Interviewer: A tyrosine in a loop of the target sits beside a helical patch of leucines, valine and arginine. The target is the nitrate reductase molybdenum cofactor assembly chaperone from Actinomadura, and the binder is an 82-residue miniprotein.

Target: MHVVVWRAAALLLRYPDQRFYDRRPMLRAAVRDLPDGPASRGLELFLDHVDRTPPLRLAVHYLEVCRGEGLRLARYADRACREGVLARLPDYYRMAGHEADGERPDLLPVMLEYAALCADDWLLLANRAALERLHLALLARGTPYAAPVGAVCATVGAAGQATFSDEDEPVLAGLAAEPESPEPEEAGAESALAAPPESLAPESLAVLLPFEAPAVEDDLPEPRLSVR

Starting binder: SRKELAEAFEELDKEMKEEGHPEEYRRAARRAAEKFLKGEKPEKDDKEGYAYLYLLLKEEGVGVSEEALKEFEREFKELKKQ

Modelled complex:
Amino acid sequence: MHVVVWRAAALLLRYPDQRFYDRRPMLRAAVRDLPDGPASRGLELFLDHVDRTPPLRLAVHYLEVCRGEGLRLARYADRACREGVLARLPDYYRMAGHEADGERPDLLPVMLEYAALCADDWLLLANRAALERLHLALLARGTPYAAPVGAVCATVGAAGQATFSDEDEPVLAGLAAEPESPEPEEAGAESALAAPPESLAPESLAVLLPFEAPAVEDDLPEPRLSVR
Amino acid sequence: SRKELAEAFEELDKEMKEEGHPEEYRRAARRAAEKFLKGEKPEKDDKEGYAYLYLLLKEEGVGVSEEALKEFEREFKELKKQ
Repeated sequence: MHVVVWRAAALLLRYPDQRFYDRRPMLRAAVRDLPDGPASRGLELFLDHVDRTPPLRLAVHYLEVCRGEGLRLARYADRACREGVLARLPDYYRMAGHEADGERPDLLPVMLEYAALCADDWLLLANRAALERLHLALLARGTPYAAPVGAVCATVGAAGQATFSDEDEPVLAGLAAEPESPEPEEAGAESALAAPPESLAPESLAVLLPFEAPAVEDDLPEPRLSVR
Repeated sequence: SRKELAEAFEELDKEMKEEGHPEEYRRAARRAAEKFLKGEKPEKDDKEGYAYLYLLLKEEGVGVSEEALKEFEREFKELKKQ
């Protein structure tokens, strides 16, 4: 269940190329099968945004928000974490057989792929504070990318609680973790932070890009409409 | 400096093709580049293409001088006002 959220978010936080759009039906089906909750709602909200946003406009927004330093957790981690867990990410990836060639190890999609590969939240839990700061930063920008990150945040506390009730050491306890189902419980943090993102997502593009009114382009004979 | 930008645009497009960027995005970027190099005034439907090209140039650093990039940035900002 949480593995599905992590893989879906990892794919949705990637550059919106043809493969990205080809995965949409599979992602919709996978997200629909999730329990109702903040994680599934966040992923569906973003998929709705993808469906109604012209592809080039989404790509521009991706480059503005996500490319470069935008989704790197090291930016939001304290020094101990940056010099500790995050500095050792290449070793953790190599031991798990996780290929991250050519990408920064602390890039959130890469870390989500690792968590999904291992079926273990230890790395995400060890970086929970950084994830929450990233989520808050995206919410403050009003970007729709806050939704898939918020969905990931929704899984972290619940998975840790279910796995070992909390004393889990990510490396050791992950193997000894209890097999109980996690229960996502994000009422406190997500209720305060989740409300603004849906209404504010378009405004982040207006601040940084000249096309606050992309509907003008969509009102013209759009290639997407004219093709169909 | 426009010649410098022209070479950078060509190089960027080759990289975009090799990295598998969608043809629609590449076409929009090339249209913006051609208009900029010819001094043609961009229209409303060119805004995303200009933004896309500018963001890629700024990030990729394709050997463009700061002066040339600022010249392109100036045109992009004028487009925002329209």

How do they meet?

Designer: That tyrosine, Tyr15, hydrogen bonds with binder His21 and Tyr52, and binder Tyr25 rests against it. The binder's third helix lies along target Leu56, Arg57, Val60, Leu63 and Glu64, and binder Glu60 forms a salt bridge with target Arg67. All structures and binding changes here are computed, not measured. Each design is compared with the best so far, the reference.

Interviewer: Can I order Leu56Tyr without worrying about losing binding?

Designer: No, predicted binding drops sharply. Binder Leu56, in the third helix, packs against target Leu63. With tyrosine there is no reliable pose, perhaps because the larger ring cannot fit that contact.

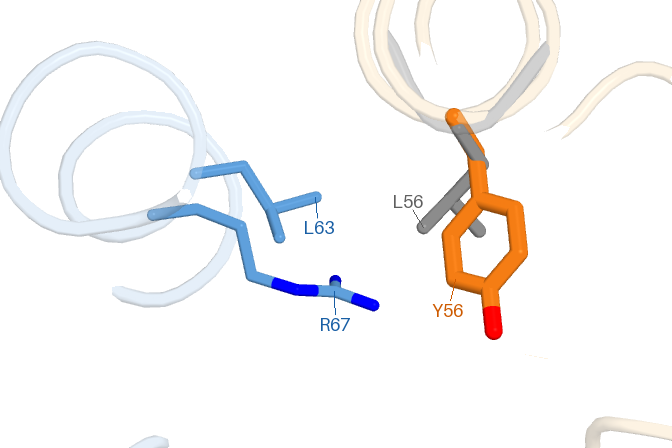
Leu56Tyr near target Leu63 and Arg67, with the old side chain gray, the new one orange and target residues blue. Throughout, dashed lines are the polar contacts of just the one model drawn; the discussion ignores those that don't recur across predictions.

Interviewer: Which way does Leu55Gly move binding?

Designer: Far downward, in the prediction. Binder Leu55 lies against target Leu63 and Glu64, and the glycine version finds no convincing placement. Glycine removes that nonpolar surface and may also loosen the helix.

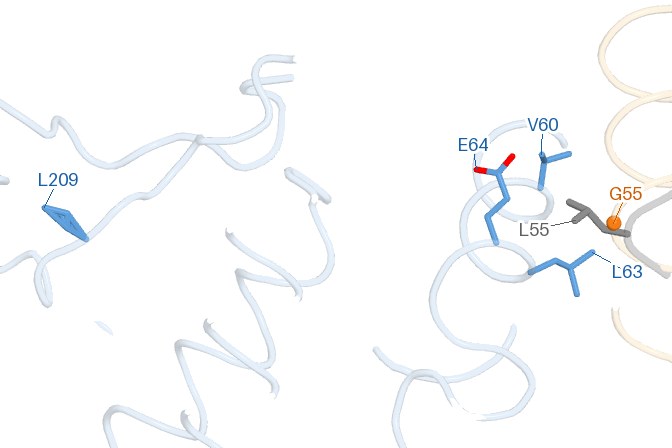
Leu55Gly beside target Val60, Leu63 and Glu64.

Interviewer: Does Tyr25Glu/Phe76Ile improve affinity?

Designer: No, predicted affinity falls steeply. From the second helix, binder Tyr25 packs against target Tyr15, Pro55, Leu56 and Ala59 and hydrogen bonds to the backbone of Pro16 and Pro55. The variant has no dependable pose. I suspect the charge replacing that ring, though binder Phe76, with no steady target contact, could matter to the fold.

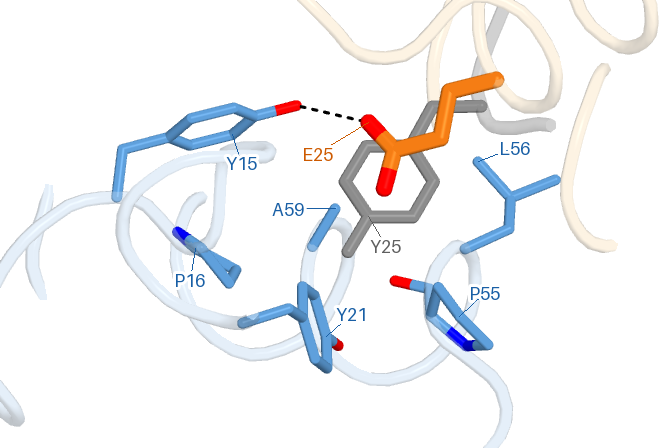
Tyr25Glu among target Tyr15, Pro16, Pro55, Leu56 and Ala59.

Interviewer: Evaluate the effect of Pro22Leu/Ala51Ser.

Designer: Computed affinity decreases greatly. Binder Pro22, in a loop, touches target Asp17, while binder Ala51 meets target Val60. The complex becomes uncertain. Losing proline could relax the loop, but this design cannot separate the changes.

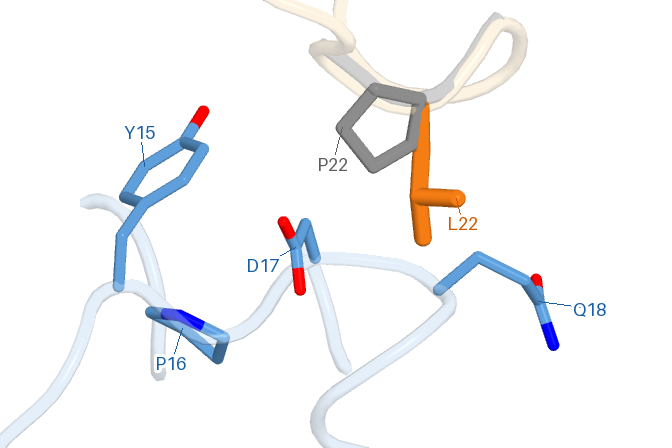
Pro22Leu near target Tyr15, Pro16, Asp17 and Gln18.

Interviewer: Does Asp45Arg/Glu48Ile leave binding unchanged?

Designer: No, predicted binding goes down. Binder position 45 makes no steady contact either way. Binder Glu48 lies against target Leu56 and Arg57; isoleucine keeps these and adds Val60, while the pose shifts and binder Pro22 reaches target Tyr15. The extra packing does not explain the decline, but both changes remove negative charge, which may suit Arg57 poorly.

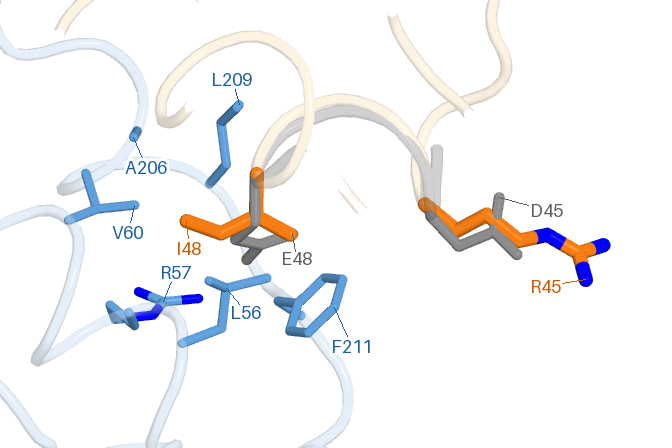
Asp45Arg/Glu48Ile with target Leu56, Arg57 and Val60.

Interviewer: Is Tyr52Gly/Lys80Arg safe to order?

Designer: No, binding is expected to drop heavily. Binder Tyr52 bonds to target Tyr15 and covers target Leu56, Val60 and Leu63, whereas binder Lys80 has no steady contact. No trustworthy pose remains, plausibly because glycine leaves a hole and weakens the third helix.

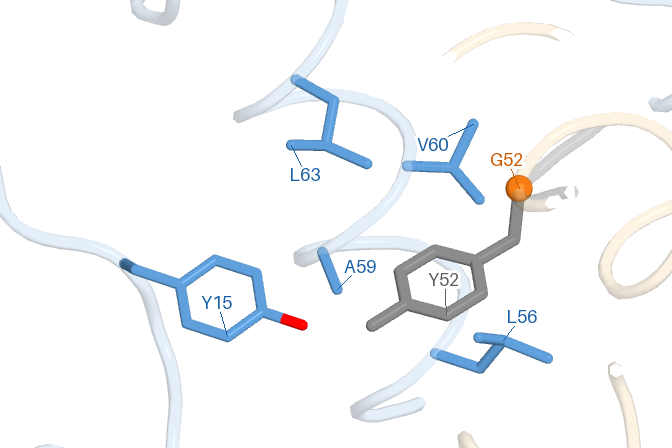
Tyr52Gly facing target Tyr15, Leu56, Val60 and Leu63.

Interviewer: Give me the direction for Glu19Asn/Glu48Ser.

Designer: Strongly downward, as modelled. Binder Glu19, in the first helix, has no consistent contact, and the variant cannot be placed with confidence. Serine at 48 offers target Leu56 and Arg57 less surface and no charge, a possible cause, though it is not isolated.

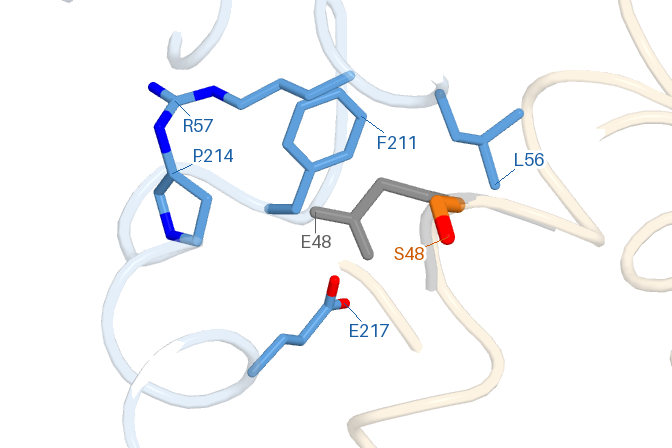
Glu48Ser beside target Leu56 and Arg57.

Interviewer: Does Tyr52Leu/Glu59Gly raise affinity?

Designer: Yes, predicted affinity improves, and this becomes the reference. Binder Leu52 retains only the packing on target Leu56, giving up the bond to Tyr15. Binder Glu59 grazes target Arg67 and Gly68, and glycine grazes just Arg67. The pose shifts, bringing binder Ala28 onto target Leu56 and letting the backbone of binder Leu55 hydrogen bond to Arg67. Smaller side chains may allow better seating, but neither change can take the credit alone.

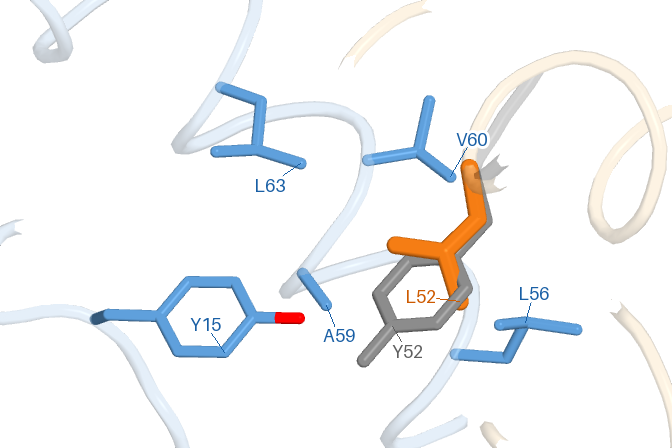
Tyr52Leu with target Tyr15, Leu56, Val60 and Leu63.

Interviewer: What does Glu19Ile/Leu56Trp do to affinity?

Designer: It lowers predicted affinity greatly. In this reference, binder Glu19 rests on target Leu225 and Ser226, and binder Leu56 still meets target Leu63. The variant has no credible pose. As with tyrosine, a bulky ring at 56 may be the trouble, though the change at 19 could contribute.

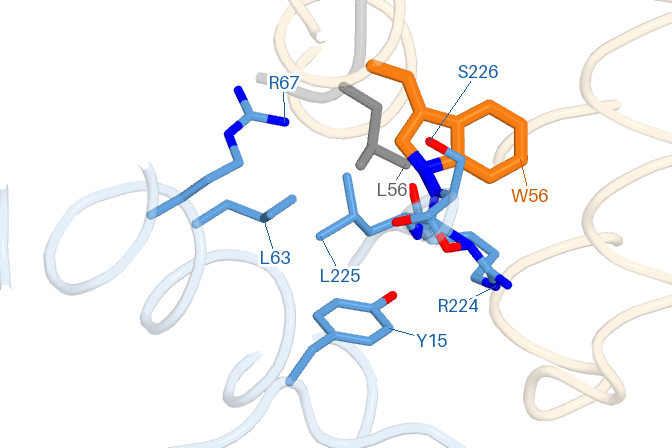
Leu56Trp near target Leu63, Arg67, Leu225 and Ser226.

Interviewer: Does binding stay the same with Leu55Lys/Glu60Tyr?

Designer: No, computed binding goes far down. Binder Leu55 now spans target Val60, Leu63 and Glu64, while binder Glu60 only brushes target Asp219. The model settles on no clear arrangement. Putting lysine's charge against that largely nonpolar patch seems the likelier problem.

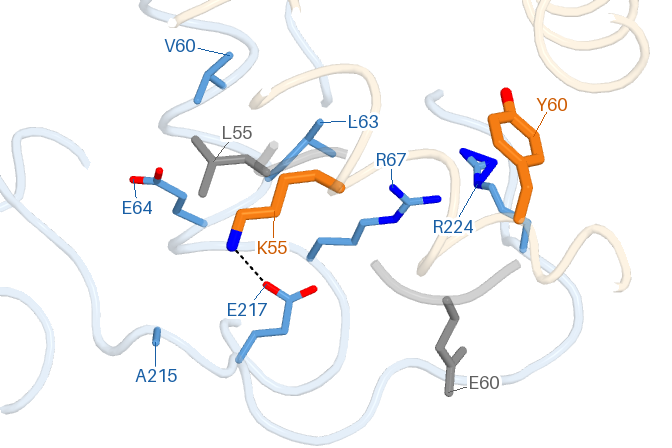
Leu55Lys/Glu60Tyr with target Val60, Leu63, Glu64 and Arg67.

Interviewer: Can I order Glu19Asp/Leu55Ile without losing binding?

Designer: No, binding likely drops, by the prediction. Binder Asp19 loses the contacts with target Leu225 and Ser226. Binder Ile55 keeps target Leu63, Glu64 and the backbone bond to Arg67, but misses Val60. The pose shifts, pulling binder Ala28 off target Leu56 and binder Leu56 off target Leu63. Shape may matter at 55 as well as greasiness.

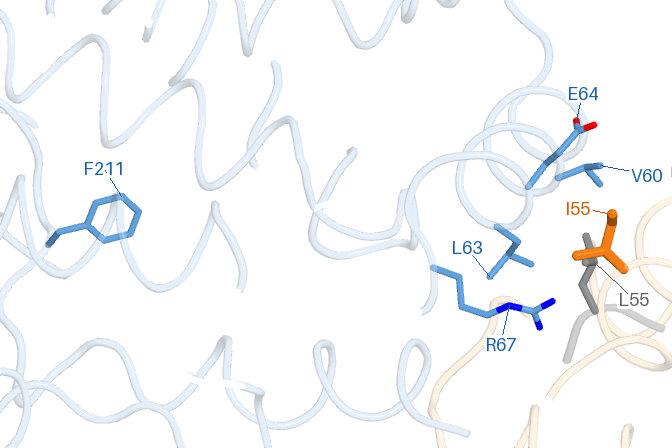
Leu55Ile beside target Val60, Leu63, Glu64 and Arg67.

Interviewer: In which direction does Ala51Ser alone take binding?

Designer: Upward: predicted binding improves, making this the reference. Binder Ser51 packs on target Val60 just as alanine does, with a shift in pose, so the contacts do not explain the gain. It does cast suspicion on Pro22Leu in the earlier pairing, although the background differs.

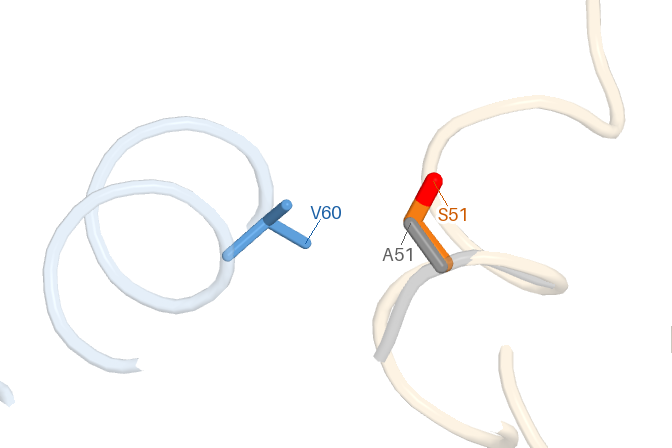
Ala51Ser against target Val60.

Interviewer: Does Leu56Ile improve affinity?

Designer: No, modelled affinity drops a long way. Binder Leu56 packs on target Leu63, but isoleucine only skims Leu63, Arg67 and Ser226. The two are the same size, so branching close to the backbone probably spoils the fit.

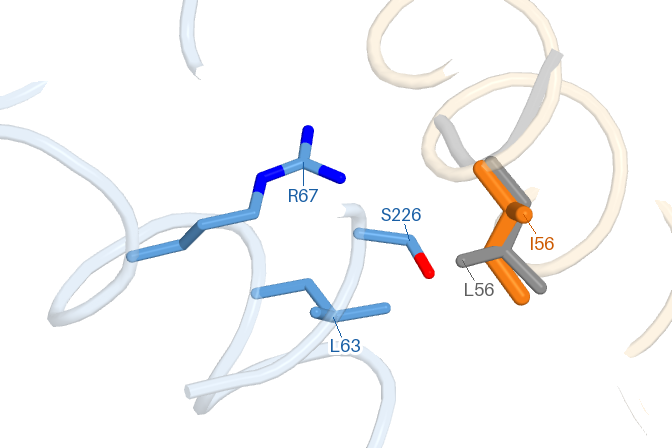
Leu56Ile near target Leu63, Arg67 and Ser226.

Interviewer: Evaluate Glu15Leu/Glu48Asp.

Designer: Predicted affinity increases, and both changes pass into the reference. Binder position 15, in the first helix, has no steady target contact before or after. At 48, glutamate by now forms a salt bridge with target Arg57, and aspartate keeps it, along with the packing on target Leu56 and Arg57. The contacts leave the gain unexplained; a shorter acid might hold the bridge more rigidly, or leucine might steady the fold.

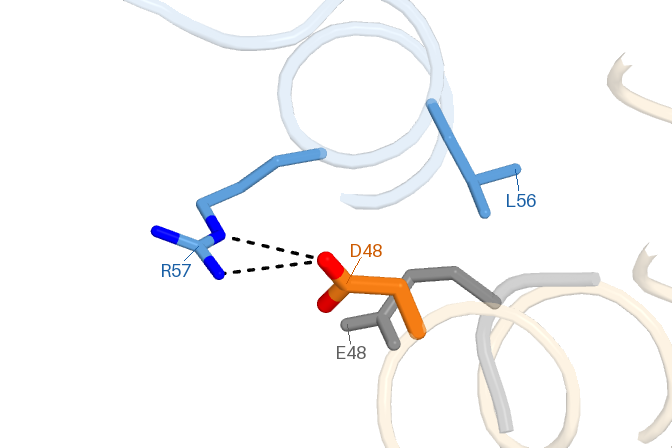
Glu48Asp with target Leu56 and Arg57.

Interviewer: Does His21Asp/Leu55His leave binding unchanged?

Designer: No, predicted binding falls dramatically. Binder His21 packs on and hydrogen bonds to target Tyr15, and binder Leu55 covers target Val60, Leu63 and Glu64. No reliable pose survives. Either the lost ring at 21 or the polar ring at 55 could be responsible.

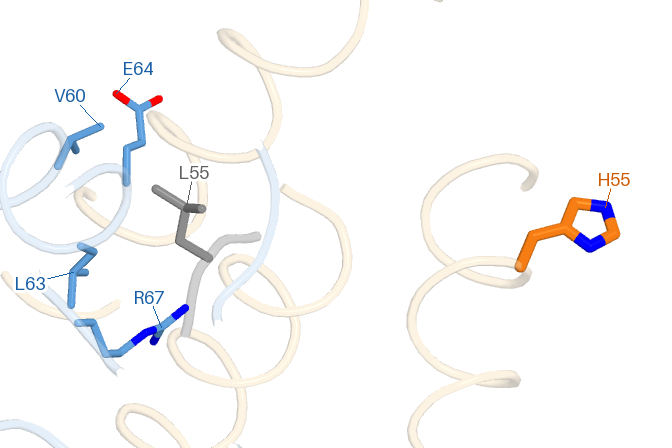
Leu55His facing target Val60, Leu63, Glu64 and Arg67.

Interviewer: Could I order Glu19Lys/Gly59Glu and keep binding?

Designer: No, binding is expected to drop. Binder Glu19 has no steady contact in this reference, and lysine only brushes target Arg224. Binder Glu59 turns a glancing touch on target Arg67 into packing and a salt bridge, but the pose shifts and binder Leu55 loses target Val60 and Glu64. The bridge may not repay that lost packing, though lysine near an arginine could also hurt.

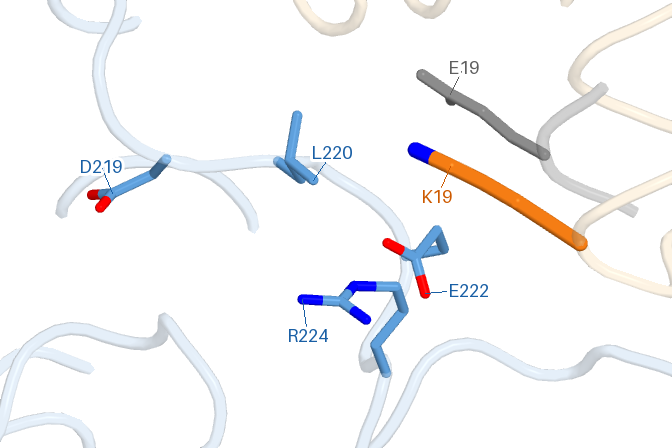
Glu19Lys near target Asp219, Leu220, Glu222 and Arg224.

Interviewer: Which way does binding go with Met16Glu/Asp48Ile?

Designer: Steeply downward, in the model, with no secure pose. Isoleucine cannot reproduce binder Asp48's salt bridge to target Arg57. Binder Met16 makes no steady target contact, but a charge there might disturb the fold, so the cause remains open.

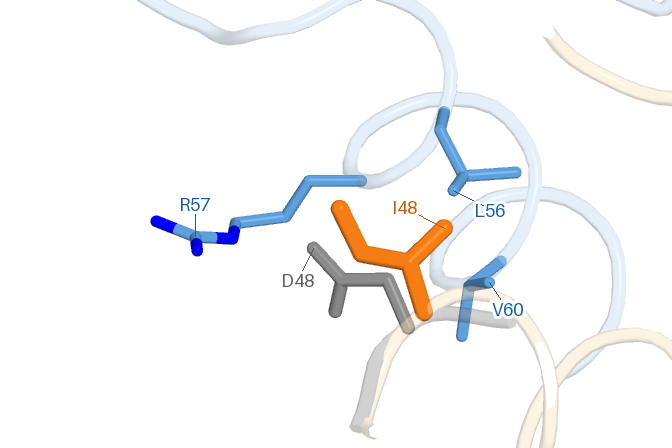
Asp48Ile beside target Leu56, Arg57 and Val60.

Interviewer: Which design is best overall?

Designer: The one carrying Glu15Leu/Glu48Asp/Ala51Ser/Tyr52Leu/Glu59Gly. It is predicted to bind far better than the start, with a confidently modelled interface.

Final binder: SRKELAEAFEELDKLMKEEGHPEEYRRAARRAAEKFLKGEKPEKDDKDGYSLLYLLLKGEGVGVSEEALKEFEREFKELKKQ

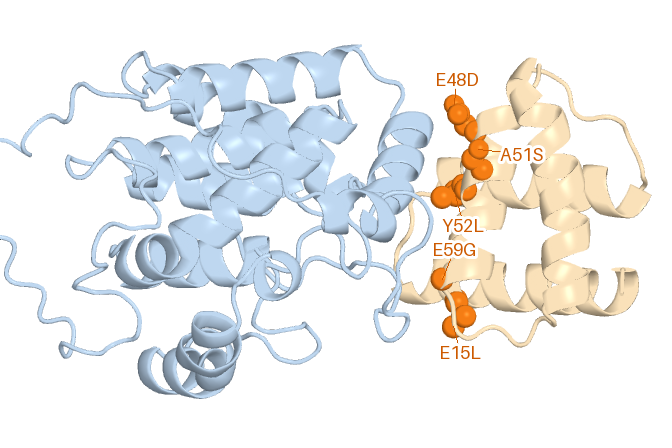
The final complex, with the target pale blue, the binder pale orange and side chains that differ from the start as orange spheres.

Interviewer: What does this target want from a binder?

Designer: The predictions favor leucines at binder 55 and 56, the first across target Val60, Leu63 and Glu64, the second on Leu63. Even isoleucine fares poorly in these places. Around target Tyr15, the favored design keeps binder His21 and Tyr25 for ring packing and hydrogen bonds, with Pro22 against target Asp17, though these are only changed in pairs.

The predictions also favor an acid at binder 48 facing target Arg57, a small serine at 51 against Val60, and binder Ala28 and Leu52 on target Leu56, with Leu52 accompanied by Gly59. They argue against aromatic bulk at 56, glycine at 52 or 55, polar replacements at 55, and losing the charge at 48. An added contact or salt bridge is no guarantee of better predicted binding, especially when the central leucine packing slips.